Substitutions in a minibinder against an ASCH domain-containing protein

We start with an 86-residue minibinder that rests its second and third helices, and the loop between them, against an ASCH domain-containing protein. Every structure and outcome here is a computed prediction, and no binding has been measured.

The target sequence is: MIYKAISLKQPWANLVASGKKAIETRKWKTNYRGDLVICSSKKPDIHPAGYALCIAELYHIEPMKKNHERHACIKVYPGAYSWFLKNIRPISPIIPVKGQLGIFDLKL

The starting binder is: GMTAKEIRAEAKRRLRELIRNGEATPENLIELSMSIIAIFGLDSDDEYPEGTDPDLYTFLAKLFEAAAAGDSAEISELISSFLASQ

On the binder's second helix, E31 forms a salt bridge with target K75, while M34, I37 and A38 cover a patch made of target W12, C73, I74 and K75. The acidic loop that follows makes backbone hydrogen bonds to target K9 and K27. The third helix lays Y57, A61 and F64 along the target's stretch from K9 to L15. This design is our first baseline, the best design so far, from which each round's variant is made and against which it is judged.

Round 1 makes the loop substitution S44Q, and the modelled interaction gets weaker. The serine only grazes target S7, L8, E24 and R26. With glutamine, the backbone here hydrogen bonds to target K9, and both helices pick up a little packing. Those gains do not explain the result, and we keep the serine.

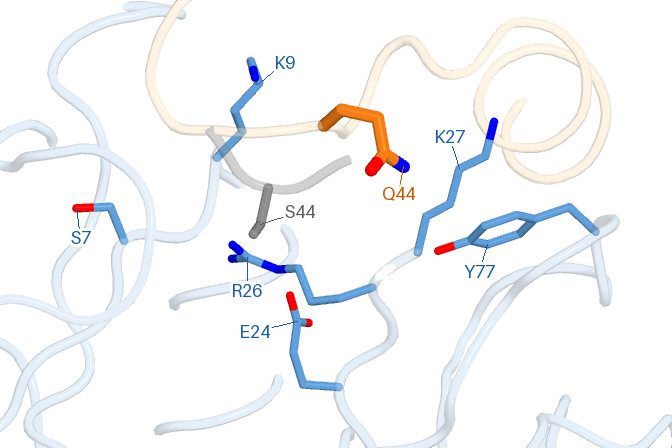
S44Q is shown near target S7, K9, E24 and R26, with the old side chain in gray, the new one in orange and target residues in blue. These views use one predicted model apiece and draw its polar contacts as dashes; the discussion ignores those that don't recur across predictions.

In round 2, M34Q/A38E weakens the modelled interaction. In the baseline, binder M34 lies against target C73 and I74, and binder A38 against target K75. The variant cannot be placed reliably, so we have no new contacts to read. Polar side chains may suit this largely nonpolar packing poorly, even with a lysine nearby for the glutamate.

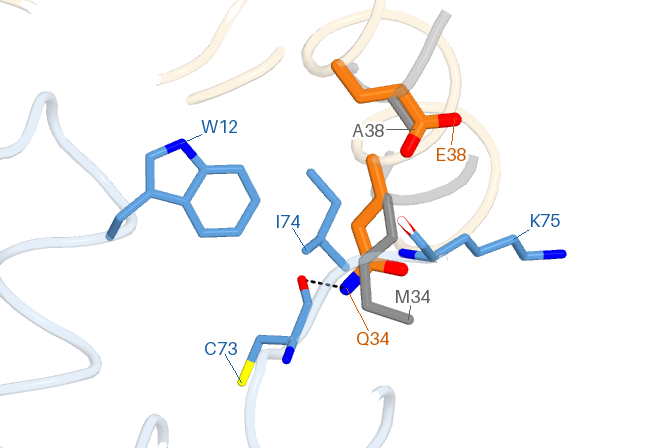
M34Q/A38E is shown with target W12, C73, I74 and K75.

Round 3 tries Y57Q alone, and the predicted interaction becomes much weaker. The tyrosine rests against target K9 and P44 and hydrogen bonds to target W12 and the backbone of Q10. With glutamine, the binder's placement is uncertain. Glutamine can form hydrogen bonds too, so the likely loss is the broad, rigid ring that packs while holding a polar group in position.

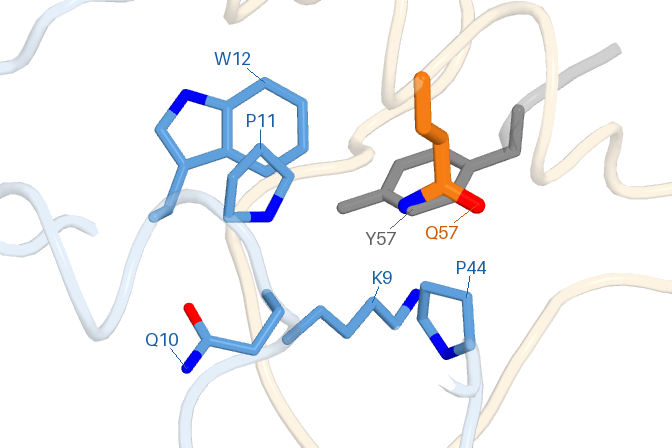
Y57Q appears among target K9, Q10, P11, W12 and P44.

With D45I/F64S in round 4, the modelled interaction is again far weaker. The backbone of binder D45 originally bonds to target K9, and binder F64 covers target P11, W12 and L15. No dependable arrangement emerges for the variant. Taking an aromatic ring off that hydrophobic patch is a plausible cost, though we cannot separate it from the loop change.

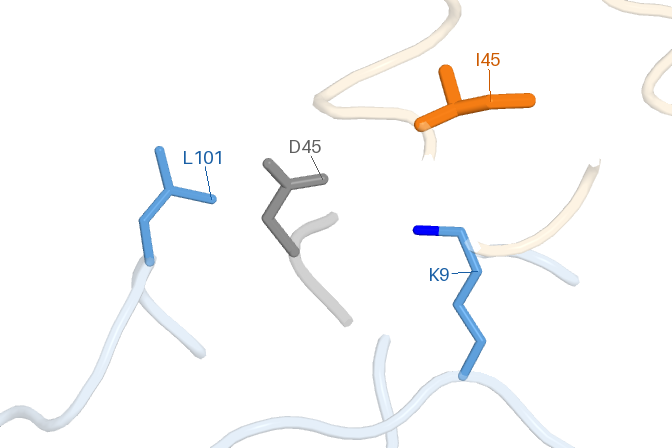
D45I is drawn with target K9 and L101, with the variant laid onto the baseline's pose.

Round 5 brings in G41W/E47W, which sharply weakens the computed interaction. Both original residues bond through their backbones, binder G41 to target K27 and binder E47 to target K9. Where the variant would sit is unclear. Bulky tryptophans may crowd the loop or deny it a shape that the flexible glycine allows.

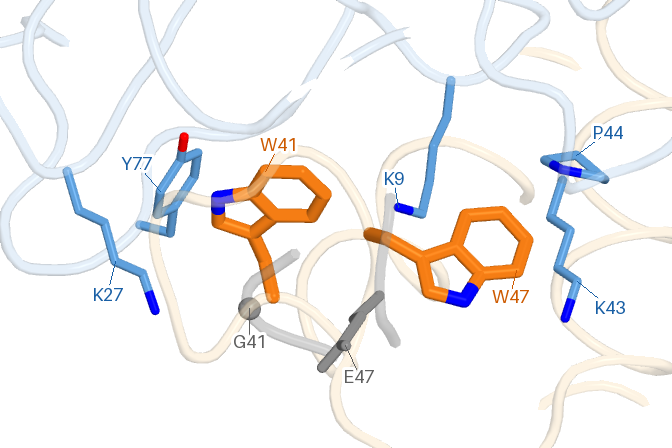
G41W/E47W is overlaid on the baseline's pose beside target K9, K27, K43, P44 and Y77.

For round 6 we have E31N/E65P, and the modelled interaction weakens. Asparagine lacks the charge for the salt bridge to target K75, and proline lacks the side-chain group that hydrogen bonds to target N14. Proline also tends to disrupt a helix. Any of these could contribute, but there is no trustworthy complex in which to check.

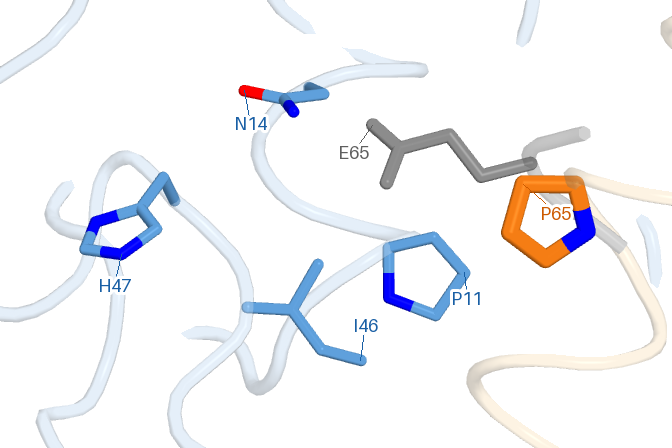
E65P is shown with target P11, N14, I46 and H47.

A61Y/K62E, in round 7, leaves the predicted interaction far weaker. Binder A61 sits against target P11, and binder K62 lies along target I46. The variant finds no convincing placement. A tyrosine may be too large for the space an alanine occupies, although the charge reversal next door could matter as well.

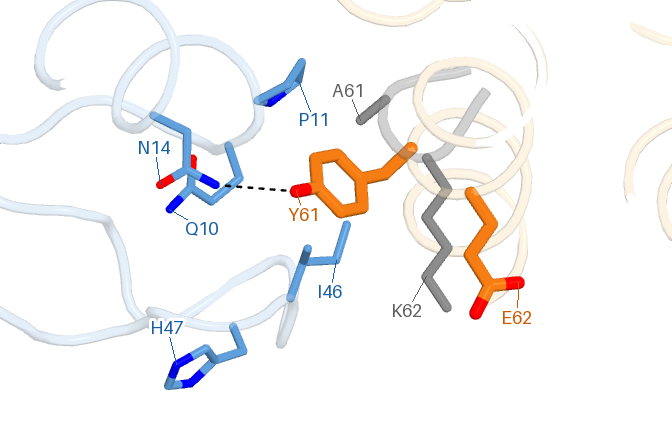
A61Y/K62E appears beside target Q10, P11, N14 and I46.

Round 8 tests S35Q/A61I, and the modelled interaction gets much weaker. Binder S35 makes only glancing contact with target K75, while the alanine facing target P11 again gives way to something larger. The new geometry is unresolved, but the result fits the idea that the third helix needs to lie close to the target here.

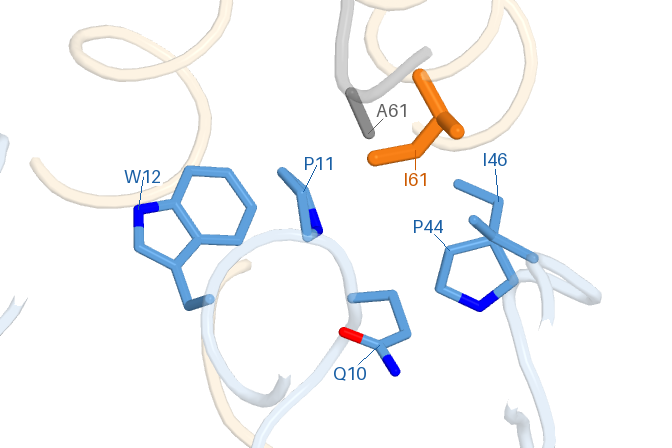
A61I is drawn with target Q10, P11, W12, P44 and I46.

In round 9, E31D/Y57I gives a weaker computed interaction. Aspartate keeps the charge that pairs with target K75 but has less reach. Isoleucine offers hydrophobic surface toward target K9 and P44, yet has neither the tyrosine's ring nor its hydroxyl. These are possible reasons only, since the variant's position is in doubt.

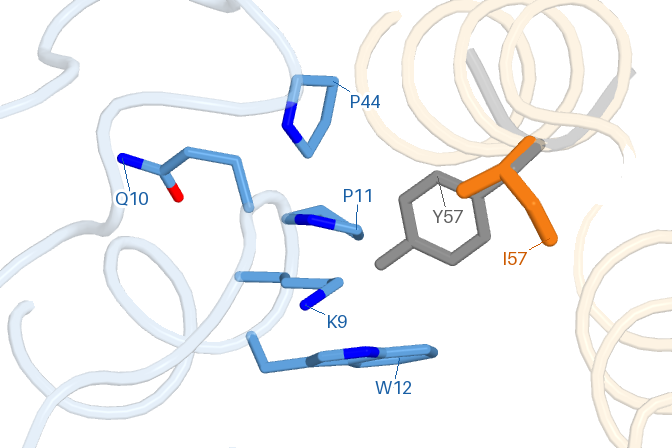
Y57I is laid onto the baseline's pose among target K9, Q10, W12 and P44.

Round 10 makes I37F/S44P, and the modelled interaction comes out weaker. In the baseline, binder I37 leans on target W12, and binder S44 skims the target's strands. No reliable contacts are available for the variant. Phenylalanine might crowd the tryptophan, or proline might restrict the loop's backbone. The starting design remains the baseline.

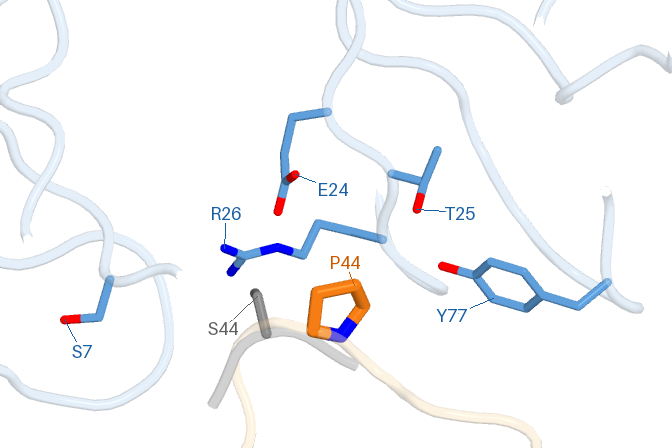
S44P is shown near target S7, E24, T25, R26 and Y77.

Round 11 makes L42I/D43T, and the modelled interaction gets much stronger. Binder L42 has no consistent contact with the target, whereas I42 packs against target K9 and W12. Binder D43 only brushes target K9, whereas T43 bonds to it through the backbone and rests on target I74 and Y77.

The rest of the loop changes partners. Binder D46 trades its hydrogen bond to target S41 for a backbone bond to target K9 and a salt bridge with target K27, while binder D45 and E47 release that same K9. Both new side chains branch close to the backbone, which may favor a loop shape that fits this surface. We carry the pair forward as the new baseline.

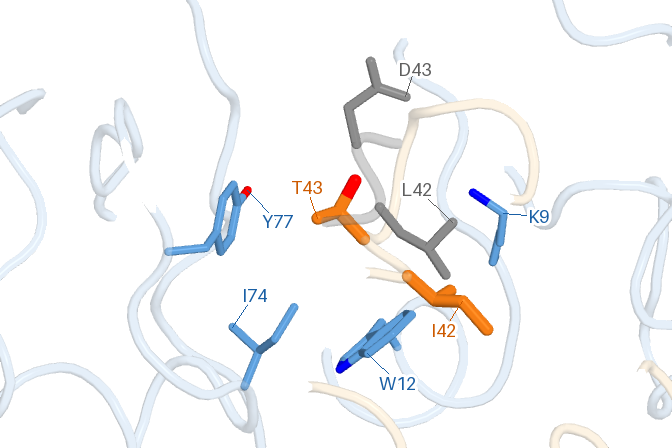
L42I/D43T is shown with target K9, W12, I74 and Y77.

With T43D/T58S in round 12, the predicted interaction turns much weaker. The restored aspartate keeps the backbone bond to target K9 and hydrogen bonds to target Y77, but loses the packing on target I74. Binder D45, D46 and E47 return to their starting bonds, and the salt bridge to target K27 disappears. This suggests that the threonine helps organize the loop. However, binder S58 also gives up the packing of T58 on target I46, so the cost may be shared.

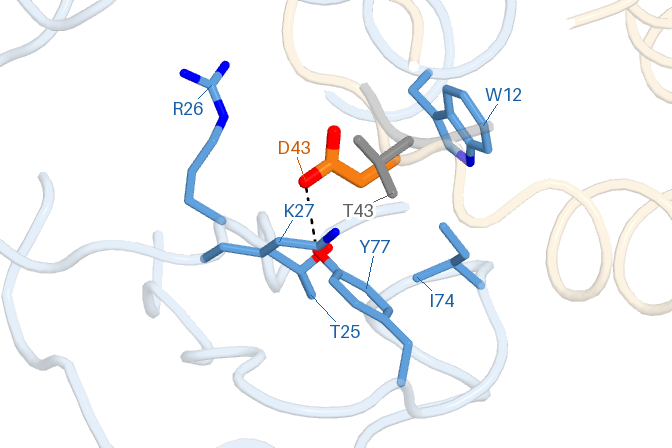
T43D appears with target W12, R26, K27, I74 and Y77.

Round 13, I42K/E65S, weakens the modelled interaction greatly. Binder residue 42 leaves target K9 and W12 for target Y77 and a salt bridge with target E24, which also brings its positive charge near target R26. Binder S65 loses the glutamate's hold on target P11 and N14, and the second helix sheds packing on target I74 and K75. The new salt bridge seems too little to offset the repulsion and lost packing.

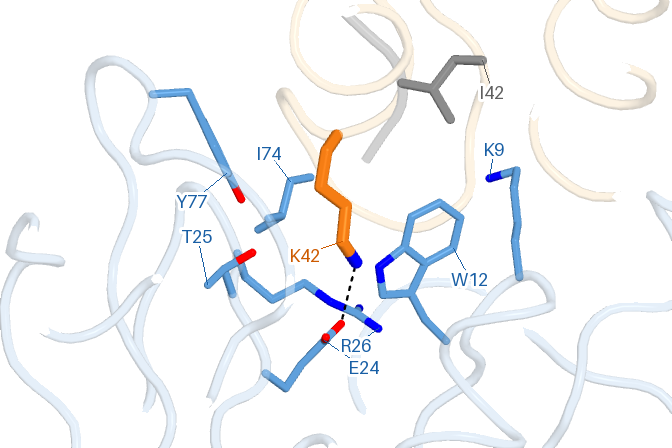
I42K is drawn among target K9, W12, E24, R26 and Y77.

In round 14 the substitutions are M34L/D45F, and the computed interaction gets weaker. Binder M34 spans target C73, I74 and K75, while the shorter leucine reaches only the lysine. In this baseline, binder D45 forms a salt bridge with target R26 and a hydrogen bond to target W28. Phenylalanine lies along target T25, R26 and K27 but makes neither bond, and binder D46 loses its salt bridge too. This basic patch appears to prefer acidic partners.

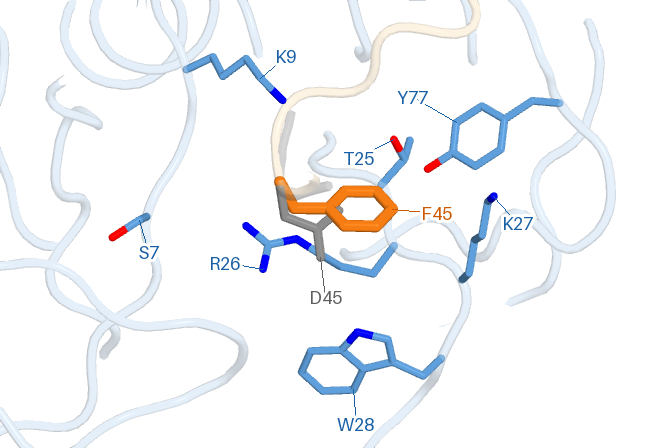
D45F is shown beside target T25, R26, K27 and W28.

T43I/A61V follows in round 15, with a far weaker modelled interaction. Binder I43 still touches target Y77 but loses target I74 and the backbone bond to target K9. Binder V61 reaches target Q10 and I46 as well as P11. Meanwhile binder E31 loses its salt bridge, and binder M34 moves from target C73 and I74 to P11 and W12. The added bulk may be shifting the whole binder, so more contact at one position need not mean a better fit.

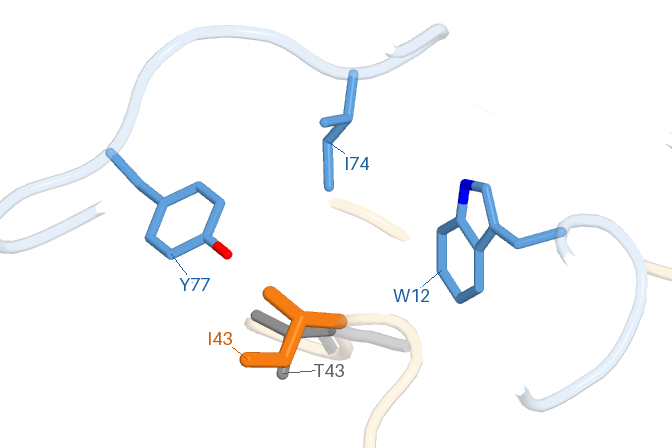
T43I appears next to target W12, I74 and Y77.

Round 16 makes the single substitution D46E, and the modelled interaction strengthens. Glutamate keeps the backbone bond to target K9 and the salt bridge with target K27, and now also packs against K27. Its extra methylene probably lets it lie along the lysine while the charges stay paired. Binder T43 loses its contact with target I74, apparently at a tolerable cost. E46 joins the baseline.

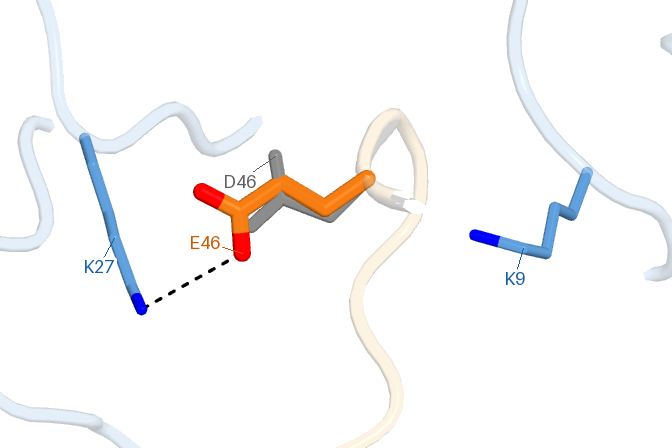
D46E is shown with target K9 and K27.

In round 17, F40M/E65L makes the predicted interaction stronger. Neither phenylalanine nor methionine at binder position 40 keeps a steady contact with the target. Binder L65 gives up the hydrogen bond to target N14, but still packs on target P11 and N14 and extends to L15. Elsewhere, binder F64 gains target P11 and binder Y48 engages target K43, while some packing on target L8 and K20 is lost. A better hydrophobic match from leucine is a reasonable reading, though methionine could be helping from within the binder. Both are kept.

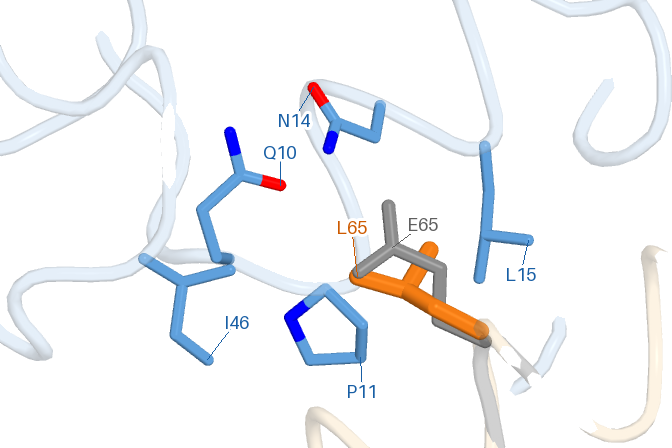
E65L is drawn with target Q10, P11, N14, L15 and I46.

The best design of the series therefore carries F40M/L42I/D43T/D46E/E65L, and its modelled interaction is much stronger than that of the start.

Its sequence is: GMTAKEIRAEAKRRLRELIRNGEATPENLIELSMSIIAIMGITSDEEYPEGTDPDLYTFLAKLFLAAAAGDSAEISELISSFLASQ

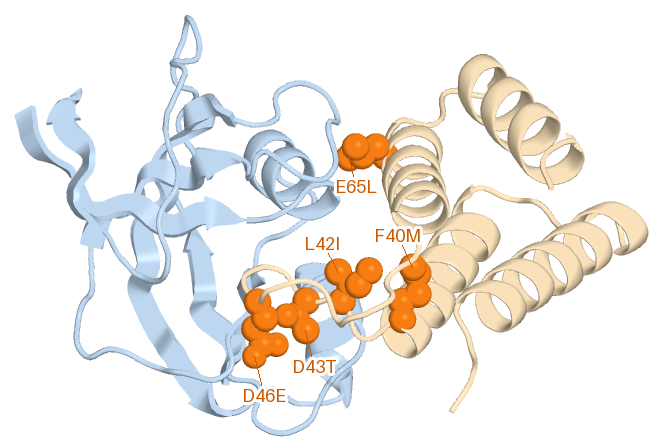
The whole final complex is shown with the target in pale blue, the binder in pale orange and the side chains that differ from the start as orange spheres.

So what does this target want from a binder? The predictions favor a loop that offers its backbone to target K9 and acidic side chains to the basic residues nearby. In the best design, binder T43, S44 and E46 supply that backbone, and I42 packs on target K9 and W12. Binder D45 pairs with target R26, and at binder position 46 glutamate suits target K27 better than aspartate does. Isoleucine at 42 and threonine at 43 are favored as a pair, with a small serine following them.

On either side of the loop, the predictions favor closely fitted hydrophobic surfaces. The second helix keeps M34, I37 and A38 against the target, with E31 reaching target K75. The third helix needs its tyrosine at 57, the one helix position tested alone, and does best with a small alanine at 61, an aromatic F64 and a leucine at 65 around target P11 and L15.

The predictions disfavor larger residues at binder position 61, polar replacements for M34 or F64, a positive charge at 42, bulky hydrophobic residues in place of the loop's glycine and acids, and proline at 44 or 65. Those warnings come from paired substitutions, so they are less certain for any one position than the predicted preferences for binder S44, E46 and Y57.